User: Here is the target, an archaeal 16S rRNA (guanine(1405)-N(7))-methyltransferase: MISALKITTVIDEIVGKVLEKKELSGINPEVAEKIVKEHLTKKVTELARNKRFRNKEYKNFIKIVRAQLRKQYGAFQNPAINREELIRKRDYTGLLKSHQSTKERLKFYPEFYKSIFAVTGKPESIIDIGCGMHPLSLECSGIGKVEYLAADISMKDLKIVQEYFNQNKRIKGRTLLFDAVRDEYNFRKKYDLCFVLKLFEILETTKSHRLTEDIVNQLPAKWVAASFSTKTLSNKPMTRARRIWFEVMLKRLKKNFEIIRIPNEIIYVFKQ

And here is the starting minibinder, 68 residues long: MRYKFLIKVFERFFRSGAMSDEQFRSWIKYFKKKIGLSNDDYIKIINIYRRGRNSRSLDEILRILRRR

Predicted complex (target, then binder):
Amino acid sequence: MISALKITTVIDEIVGKVLEKKELSGINPEVAEKIVKEHLTKKVTELARNKRFRNKEYKNFIKIVRAQLRKQYGAFQNPAINREELIRKRDYTGLLKSHQSTKERLKFYPEFYKSIFAVTGKPESIIDIGCGMHPLSLECSGIGKVEYLAADISMKDLKIVQEYFNQNKRIKGRTLLFDAVRDEYNFRKKYDLCFVLKLFEILETTKSHRLTEDIVNQLPAKWVAASFSTKTLSNKPMTRARRIWFEVMLKRLKKNFEIIRIPNEIIYVFKQ
Amino acid sequence: MRYKFLIKVFERFFRSGAMSDEQFRSWIKYFKKKIGLSNDDYIKIINIYRRGRNSRSLDEILRILRRR
């Protein structure tokens, strides 16, 4: 009766507190609420009800939820970073640091590209789905001329990527506002390589993995490099880094794959 | 107010200029569920938003959200 009303109020306050961090404000609040509900304990509920916001266990709960949201929604950047100033100064390293997934990969980009290209060869055309700031890593790739289609749901990220392409005419680059779940895959060209980096783990909301299979079957490229984090949402190493379900899926689709590992990321490279 | 933190997050995101139309709709649908907005209030908020993305539109939307 009275307790049920108070728990929904507590959840709403916690969700607001989680999203108070500027880089998380663009997250769908229903997603944030779902994650809060999944991890909420009686103790944290009581701490929040009593406004014990300085309590160590409450603060740790907020940190865990925020870490999970960053991994799932890594497109929302630190607002203290002026990306427009960084792109004007051609500070591509600073821009790669401004997005969580590319920040984690930054030190390992030469190895990332070397390992992938050892399997695929150097591509002349790339499509990058859910691209974030990744296109700027071409500075570490050793590629000269290349055609690049950078697709993402974030207009803000794509604006920066477009400026990068404008500054680097060796790249025949285009940007596309694209929802990998909802938009049609009406590409009239088959690219040499498709990147789908740390995307499926964000998009997949069910254990059936049907969405991932549907996307893989529509990717317009000869080669696909699809990656997953090897860390939990609380930023700890996963006990099982491989995605066996994804490997089984690829085998069922008769797609041979190579596994590439870099720190914090596992990459499946397969030919279509 | 019960939804104070959520409304503050929405307001700041709106003012930043980075909120997409889809993100705006997601937030208003979320508030409709939480606050219990009538269909009329929901439509009113959408129409205010369509007229322009400015401080006046935001103030009008916030007044509707804060009534309850």
């Amino acid at each position: 009766m009275i307790s049920a009303l108070k728990i929904t109020t507590v959840i709403d306050e916690i969700v607001g507190k989680v999203l108070e961090k500027k880089e998380l404000s663009g997250i769908n609040p229903e997603v944030a609420e779902k994650i809060v509900k999944e991890h909420l304990t009686k103790k944290v509920t009581e701490l929040a009800r009593n406004k014990r916001f300085r309590n160590k266990e409450y603060k740790n709960f907020i940190k865990i939820v925020r870490a999970q949201l960053r991994k799932q929604y890594g497109a929302f950047q630190n607002p203290a970073i002026n990306r427009e100033e960084l792109i004007r100064k051609r500070d591509y390293t600073g821009l790669l640091k401004s997005h969580q997934s590319t920040k984690e990969r930054l030190k390992f980009y030469p190895e990332f590209y070397k390992s992938i290209f050892a399997v695929t060869g150097k591509p002349e055309s790339i499509i990058d789905i859910g691209c974030g700031m990744h296109p700027l890593s071409l500075e570490c790739s050793g590629i000269g001329k290349v055609e690049y289609l950078a697709a993402d749901i974030s207009m803000k990220d794509l604006k920066i990527v477009q400026e990068y392409f404008n500054q680097n005419k060796r790249i025949k680059g285009r940007t596309l506002l694209f929802d990998a779940v909802r938009d049609e895959y009406n590409f009239r060209k088959k690219y040499d390589l498709c990147f789908v980096l740390k995307l499926f783990e964000i998009l997949e909301t069910t254990k059936s993995h049907r969405l991932t299979e549907d996307i893989v079957n529509q990717l317009p490229a000869k080669w696909v490099a699809a990656s997953f984090s090897t860390k939990t949402l609380s930023n700890k190493p996963m006990t099982r880094a491989r995605r066996i379900w994804f490997e089984v899926m690829l085998k069922r689709l008769k797609k041979n794959f190579e596994i590439i590992r870099i720190p914090n990321e596992i990459i499946y490279v397969f030919k279509q | 107010m019960r939804y104070k933190f959520l409304i503050k997050v929405f307001e700041r995101f709106f003012r930043s200029g980075a909120m997409s139309d889809e993100q705006f709709r997601s937030w208003i649908k979320y508030f409709k569920k939480k606050i219990g907005l009538s269909n009329d209030d929901y439509i009113k908020i959408i129409n205010i938003y369509r007229r322009g993305r400015n401080s006046r539109s935001l103030d009008e939307i916030l007044r509707i959200l804060r009534r309850r």

Which site are we looking at?

Advisor: Mainly two helices near the target's N-terminus and the loop between them. The stretch includes acidic D12, E20, E30 and E33, small G16, S25 and G26, and nonpolar L19 and P29. All structures and binding outcomes here are computed, not measured. Every swap is in the binder, and each design is compared with the incumbent, the best so far.

User: What do F13->S and W27->S do to the starting binder?

Advisor: Predicted affinity falls. Aromatic side chains in helices 1 and 2 give way to small polar ones, but neither this design nor the start can be placed reliably on the target, so contacts cannot explain the drop. The start remains the incumbent.

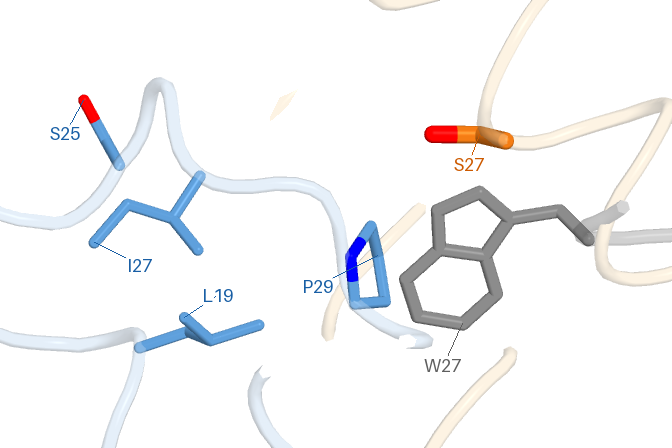
W27->S near target L19, S25, I27 and P29, with the old side chain gray, the new one orange and target residues blue. These views use one predicted model apiece and draw its polar contacts as dashes; a bond that most other predictions lack is treated as absent in the text.

User: What about Y3->M, A18->E and S26->F?

Advisor: This design is predicted to bind better and becomes the incumbent. It adopts a defined pose, with loop residue M3 against target D12 and F26, in helix 2, against target I27, N28 and P29. E18 has no consistent partner. The phenyl ring plausibly covers surface that serine cannot, though no swap is tested alone.

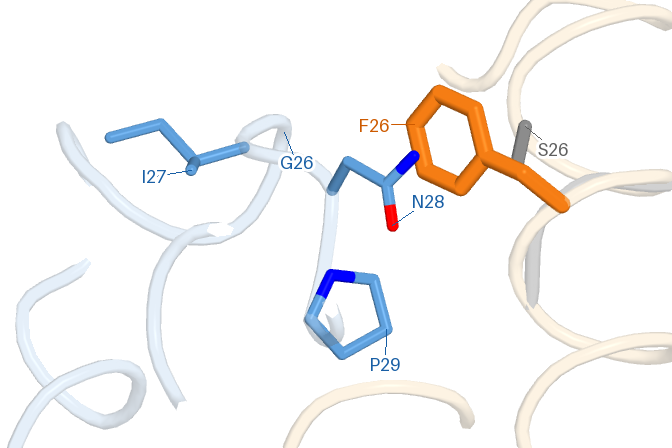
S26->F beside target I27, N28 and P29, with the old binder overlaid on the new pose.

User: And Y30->Q with K33->G, in helix 2?

Advisor: They are predicted to destabilize the complex greatly and are dropped. In the incumbent, Y30 lies against target P29 and E30 and hydrogen-bonds to target E33, while K33 forms a salt bridge with target E30. The variant has no dependable pose. Losing the ring and the charge may both matter, and glycine can also weaken a helix.

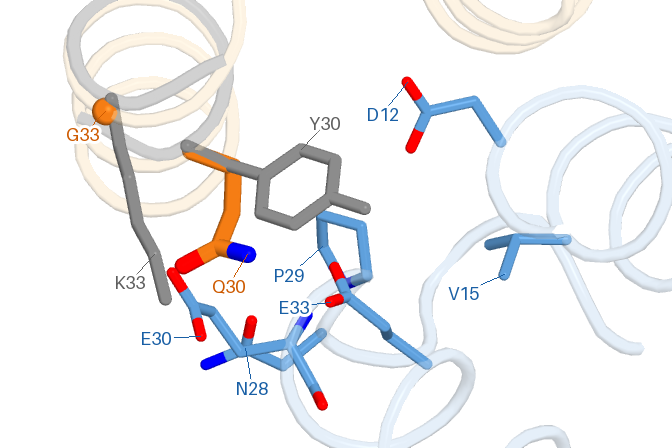
Y30->Q and K33->G overlaid on the earlier pose, near target P29, E30 and E33.

User: How do F5->L and I43->Q fare?

Advisor: Predicted affinity rises sharply, and both enter the incumbent. In helix 1, F5 touches target E13 and G16, whereas L5 meets target G16 and K17. Binder R12 gains hydrogen bonds to target S25 and the L19 backbone, while V9 loses touch with that serine. Leucine may let the helix settle more comfortably. Position 43, in helix 3, makes no lasting contact either way, but could contribute indirectly.

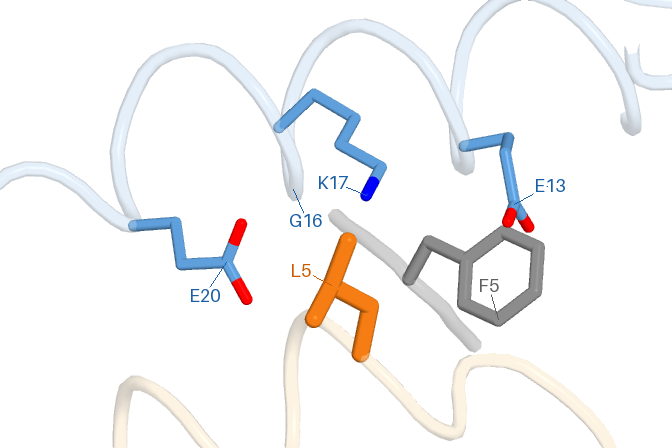
F5->L beside target E13, G16, K17 and E20.

User: What happens with L5->Y and Y30->K?

Advisor: The pair is predicted to be strongly deleterious, so the incumbent stands. No reliable pose emerges. Tyrosine may be too bulky where leucine meets target G16 and K17. Lysine complements the acidic neighborhood in charge, but lacks the flat ring that Y30 lays over target P29.

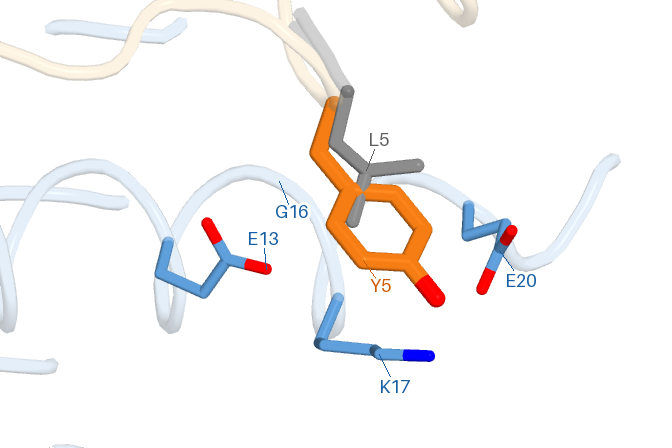
L5->Y overlaid on the earlier pose, near target G16 and K17.

User: And L5->W with R12->W?

Advisor: This design is predicted to bind much worse. W5 touches target G16 and E20, leaving K17. W12 rests against target K22 and S25, giving up arginine's hydrogen bonds to S25 and the backbone of L19 and E20. Binder V9 gains contact with target G16, and E18 a salt bridge with target K22, but these apparently do not compensate.

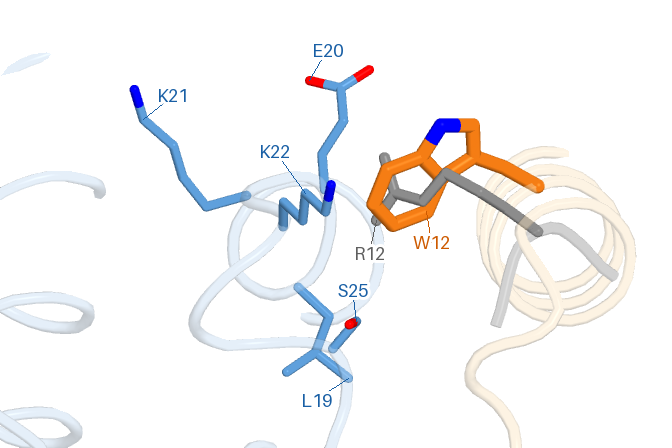
R12->W near target L19, E20, K22 and S25.

User: What of F13->L, E22->F and K34->L?

Advisor: Predicted affinity falls steeply. F13 covers target S25 and G26, while L13 only grazes S25. L34 still touches target D12 but cannot form lysine's salt bridges with target D12 and E33. F22 merely brushes target Q162 and T175. The binder shifts, and its F26 leaves target I27. New salt bridges from K8 to target E20 and K33 to target E33 seem insufficient to offset the losses.

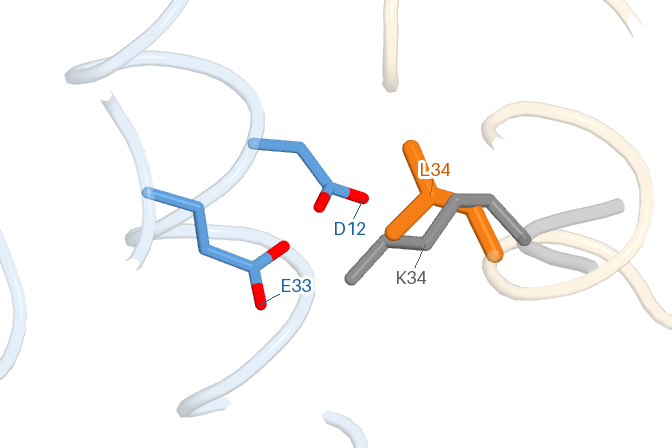
K34->L beside target D12 and E33.

User: Suppose F13->L comes with E18->D and Q23->D instead?

Advisor: That is predicted to be very harmful too, and the binder's placement becomes uncertain. In the incumbent, Q23 hydrogen-bonds to the backbone of target G26; aspartate is shorter and lacks its donor group. E18 has no regular contact to lose. Both designs with L13 fare badly, which casts suspicion on it without isolating it.

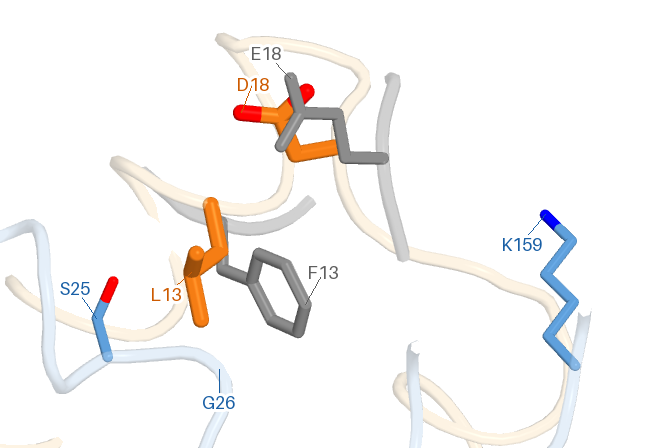
F13->L and E18->D with target S25, G26 and K159.

User: What do V9->L and Y30->F give?

Advisor: They are predicted to destabilize the complex. F30 retains the packing around target P29 but has no hydroxyl to bond with target E33. L9 adds target G16 to valine's contacts with L19 and E20. The pose moves, L5 trades target K17 for E20, and R12 loses its bonds to target L19 and S25. Either the missing hydroxyl or the extra bulk could be responsible.

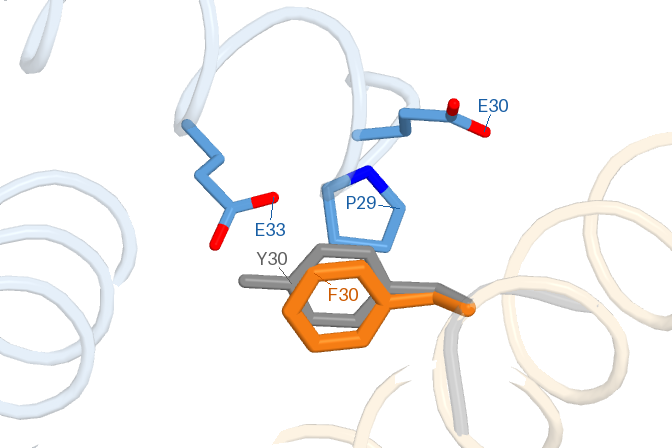
Y30->F in overlay, beside target P29, E30 and E33.

User: How about F26->N and W27->Y?

Advisor: Together they are predicted to be beneficial, making this the incumbent. N26 touches only target N28, a smaller footprint than phenylalanine's. Y27 gives up tryptophan's contact with target L19, keeps P29 and adds a hydrogen bond to the S25 backbone. Binder L6 now reaches target L19 in place of D12 and V15, while R12 loses its backbone bond to that leucine. The new bond and repacking may outweigh what is lost.

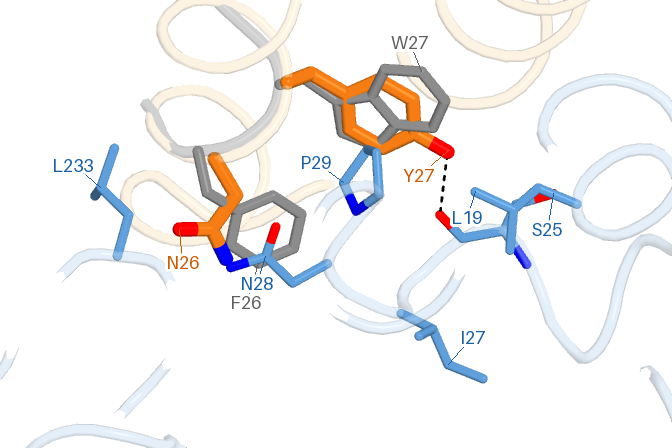
F26->N and W27->Y in overlay, near target L19, S25, N28 and P29.

User: What follows from D21->T and E22->H?

Advisor: They are predicted to be neutral and are not adopted. Neither helix 2 position engages the target consistently before or after, which may explain why removing two negative charges matters so little.

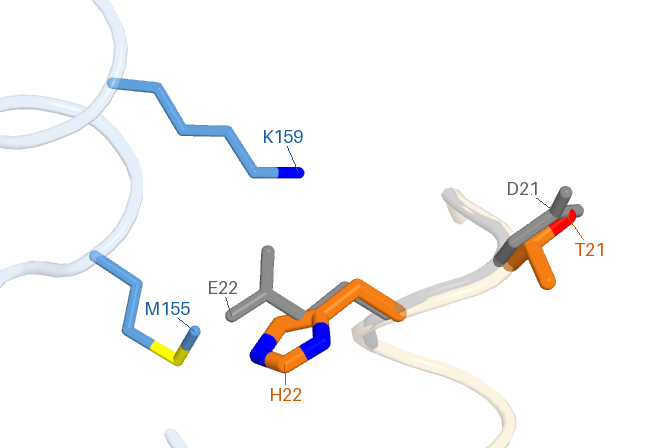
D21->T and E22->H in overlay, with target M155 and K159.

User: And F13->Y with K29->R?

Advisor: Predicted affinity falls a long way, with no trustworthy pose. K29 has no stable target contact, whereas F13 sits against target S25 and G26. An added hydroxyl might fit poorly there, but the contacts do not establish the cause.

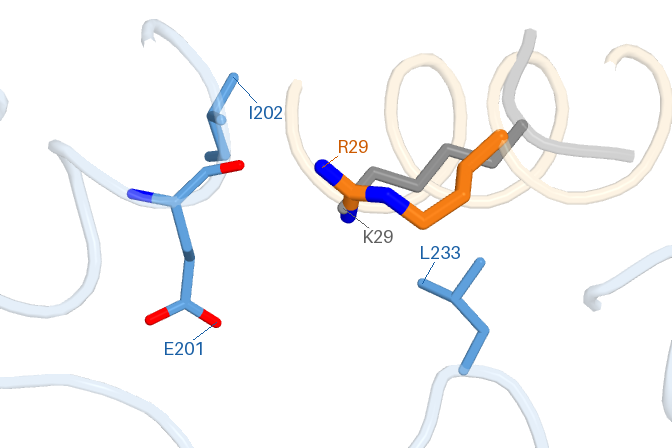
K29->R overlaid on the earlier pose, with target E201, I202 and L233.

User: What if F13->Y is paired with L5->S?

Advisor: The design is predicted to bind worse. In a shifted pose, Y13 still lies against target S25 and G26, so tyrosine can be accommodated. S5 keeps target G16 and hydrogen-bonds to E13, but loses K17. That polar contact may be a poor exchange for leucine's nonpolar surface.

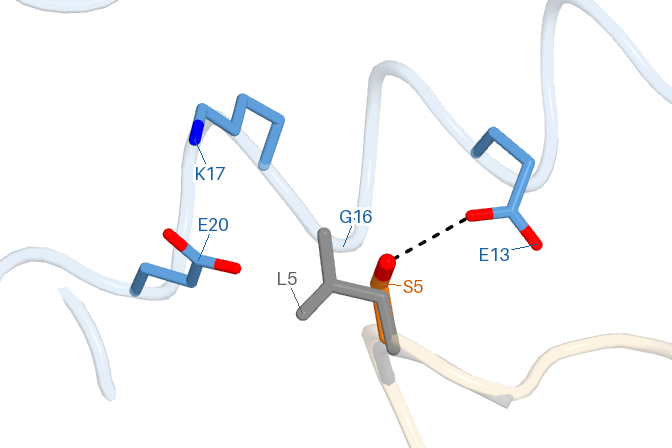
L5->S in overlay, beside target E13, G16 and K17.

User: How do L6->D and R50->L turn out?

Advisor: They are predicted to be severely deleterious, leaving no well-defined pose. L6 nestles against target G16 and L19, while R50, in helix 3, has no steady partner on the target. Burying a charge against nonpolar surface is the likelier problem, although an effect on the binder's fold is possible.

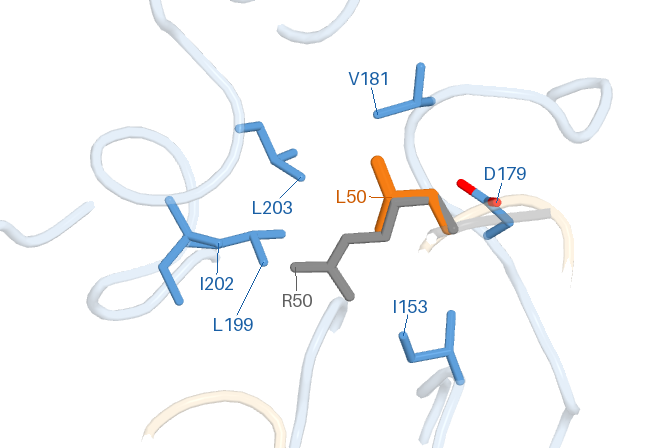
R50->L overlaid on the earlier pose, with target residues including D179, V181 and I202.

User: And R25->P with Y30->M?

Advisor: These are predicted to destabilize the complex greatly, and the binder cannot be positioned with confidence. Methionine has neither the ring nor the hydroxyl that Y30 uses on target P29, E30 and E33. R25 holds no lasting contact, but proline there could distort helix 2, which carries much of the interface.

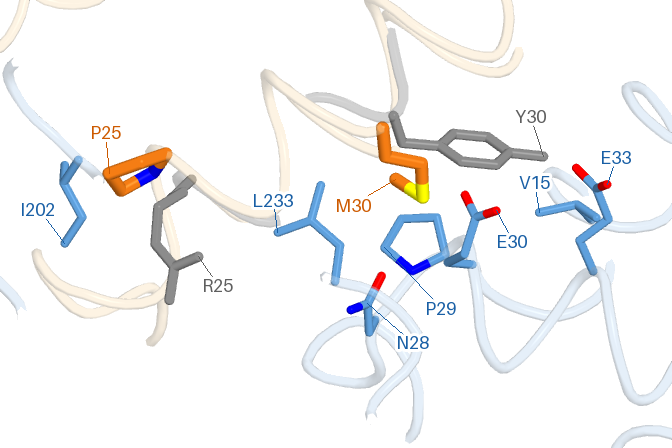
R25->P and Y30->M overlaid on the earlier pose, with target residues including P29, E30 and E33.

User: What about L5->I and R53->K?

Advisor: They are predicted to be harmless, with no clear gain, so the incumbent stays. Although the pose shifts, I5 preserves leucine's contacts with target G16 and K17 and also reaches E20. A similarly sized aliphatic group seems to serve equally well. Loop position 53 has no persistent contact in either form.

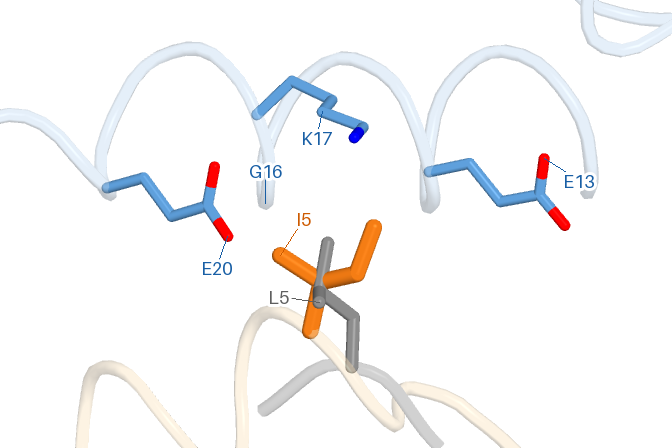
L5->I beside target G16, K17 and E20.

User: What do K29->A and Y42->H do?

Advisor: Predicted affinity is essentially unchanged, and neither is kept. These positions, in helices 2 and 3, make no sustained target contact with either side chain, consistent with their tolerating these swaps.

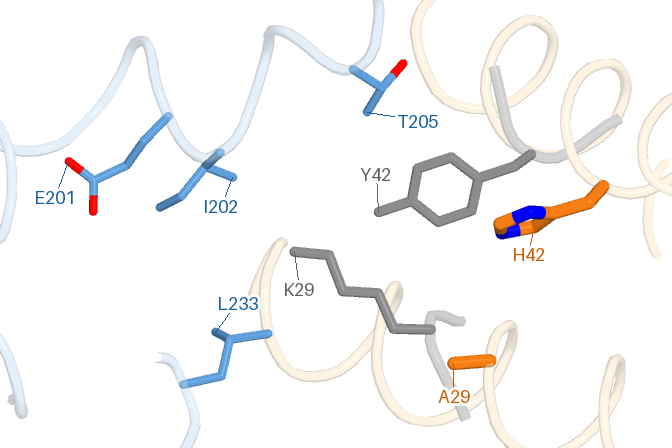
K29->A and Y42->H with target E201, I202, T205 and L233.

User: And R12->K, K33->R and N39->D?

Advisor: The combination is predicted to be neutral, so the incumbent holds. K12 loses arginine's hydrogen bonds to target S25 and the E20 backbone. R33 keeps the salt bridge with target E30 and adds one with target E33, while position 39 remains uninvolved. The loss and gain may cancel, or both may be small.

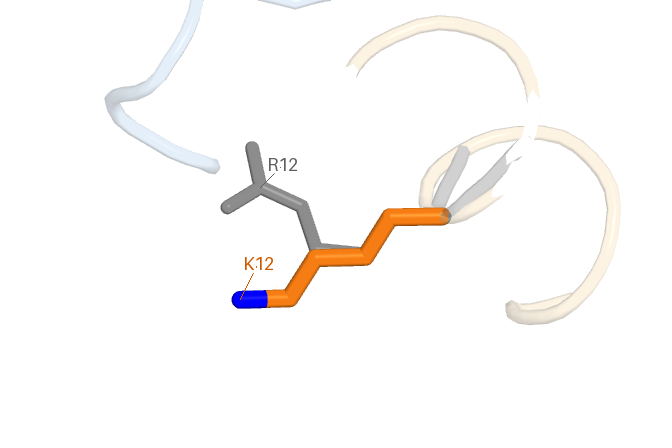
R12->K in overlay, with no target residue close enough to draw.

User: Which design is best overall?

Advisor: The one carrying Y3->M, F5->L, A18->E, S26->N (by way of phenylalanine), W27->Y and I43->Q. It is predicted to bind far better than the start, with a confidently modelled interface: MRMKLLIKVFERFFRSGEMSDEQFRNYIKYFKKKIGLSNDDYQKIINIYRRGRNSRSLDEILRILRRR

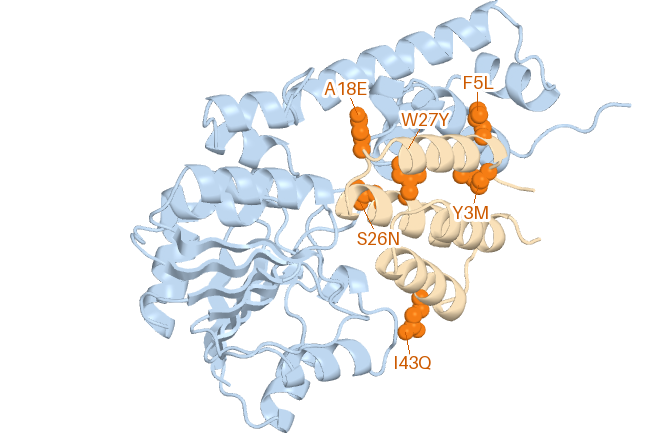
The whole final complex, with the target pale blue, the binder pale orange and side chains that differ from the start as orange spheres.

User: So what does this target want from a binder?

Advisor: The predictions favor two helices that combine nonpolar packing with hydrogen bonds and salt bridges. Because swaps come in groups, individual preferences are inferences.

On helix 1, they favor leucine or isoleucine at position 5, with L6 and V9, to cover the target from G16 to E20. Glycine has no side chain, so medium aliphatic groups can approach closely there. F13 covers target S25 and G26. R12 adds hydrogen bonds, though lysine is tolerated in the design with R33.

On helix 2, they favor Q23 and Y27 for bonding to the backbone of the target's loop, with asparagine sufficient at position 26. Y30 supplies a ring for target P29 and a hydroxyl for target E33, and every design replacing it is predicted to bind worse. Positive side chains at binder positions 2, 33 and 34 pair with target D12, E30 and E33.

They disfavor aromatics or serine at position 5, aspartate at 6 or 23, replacing F13, removing the charge at 33 or 34, and putting proline or glycine in helix 2. Positions away from the interface, such as 21, 39, 42 and 53, accept the swaps tried with no predicted gain.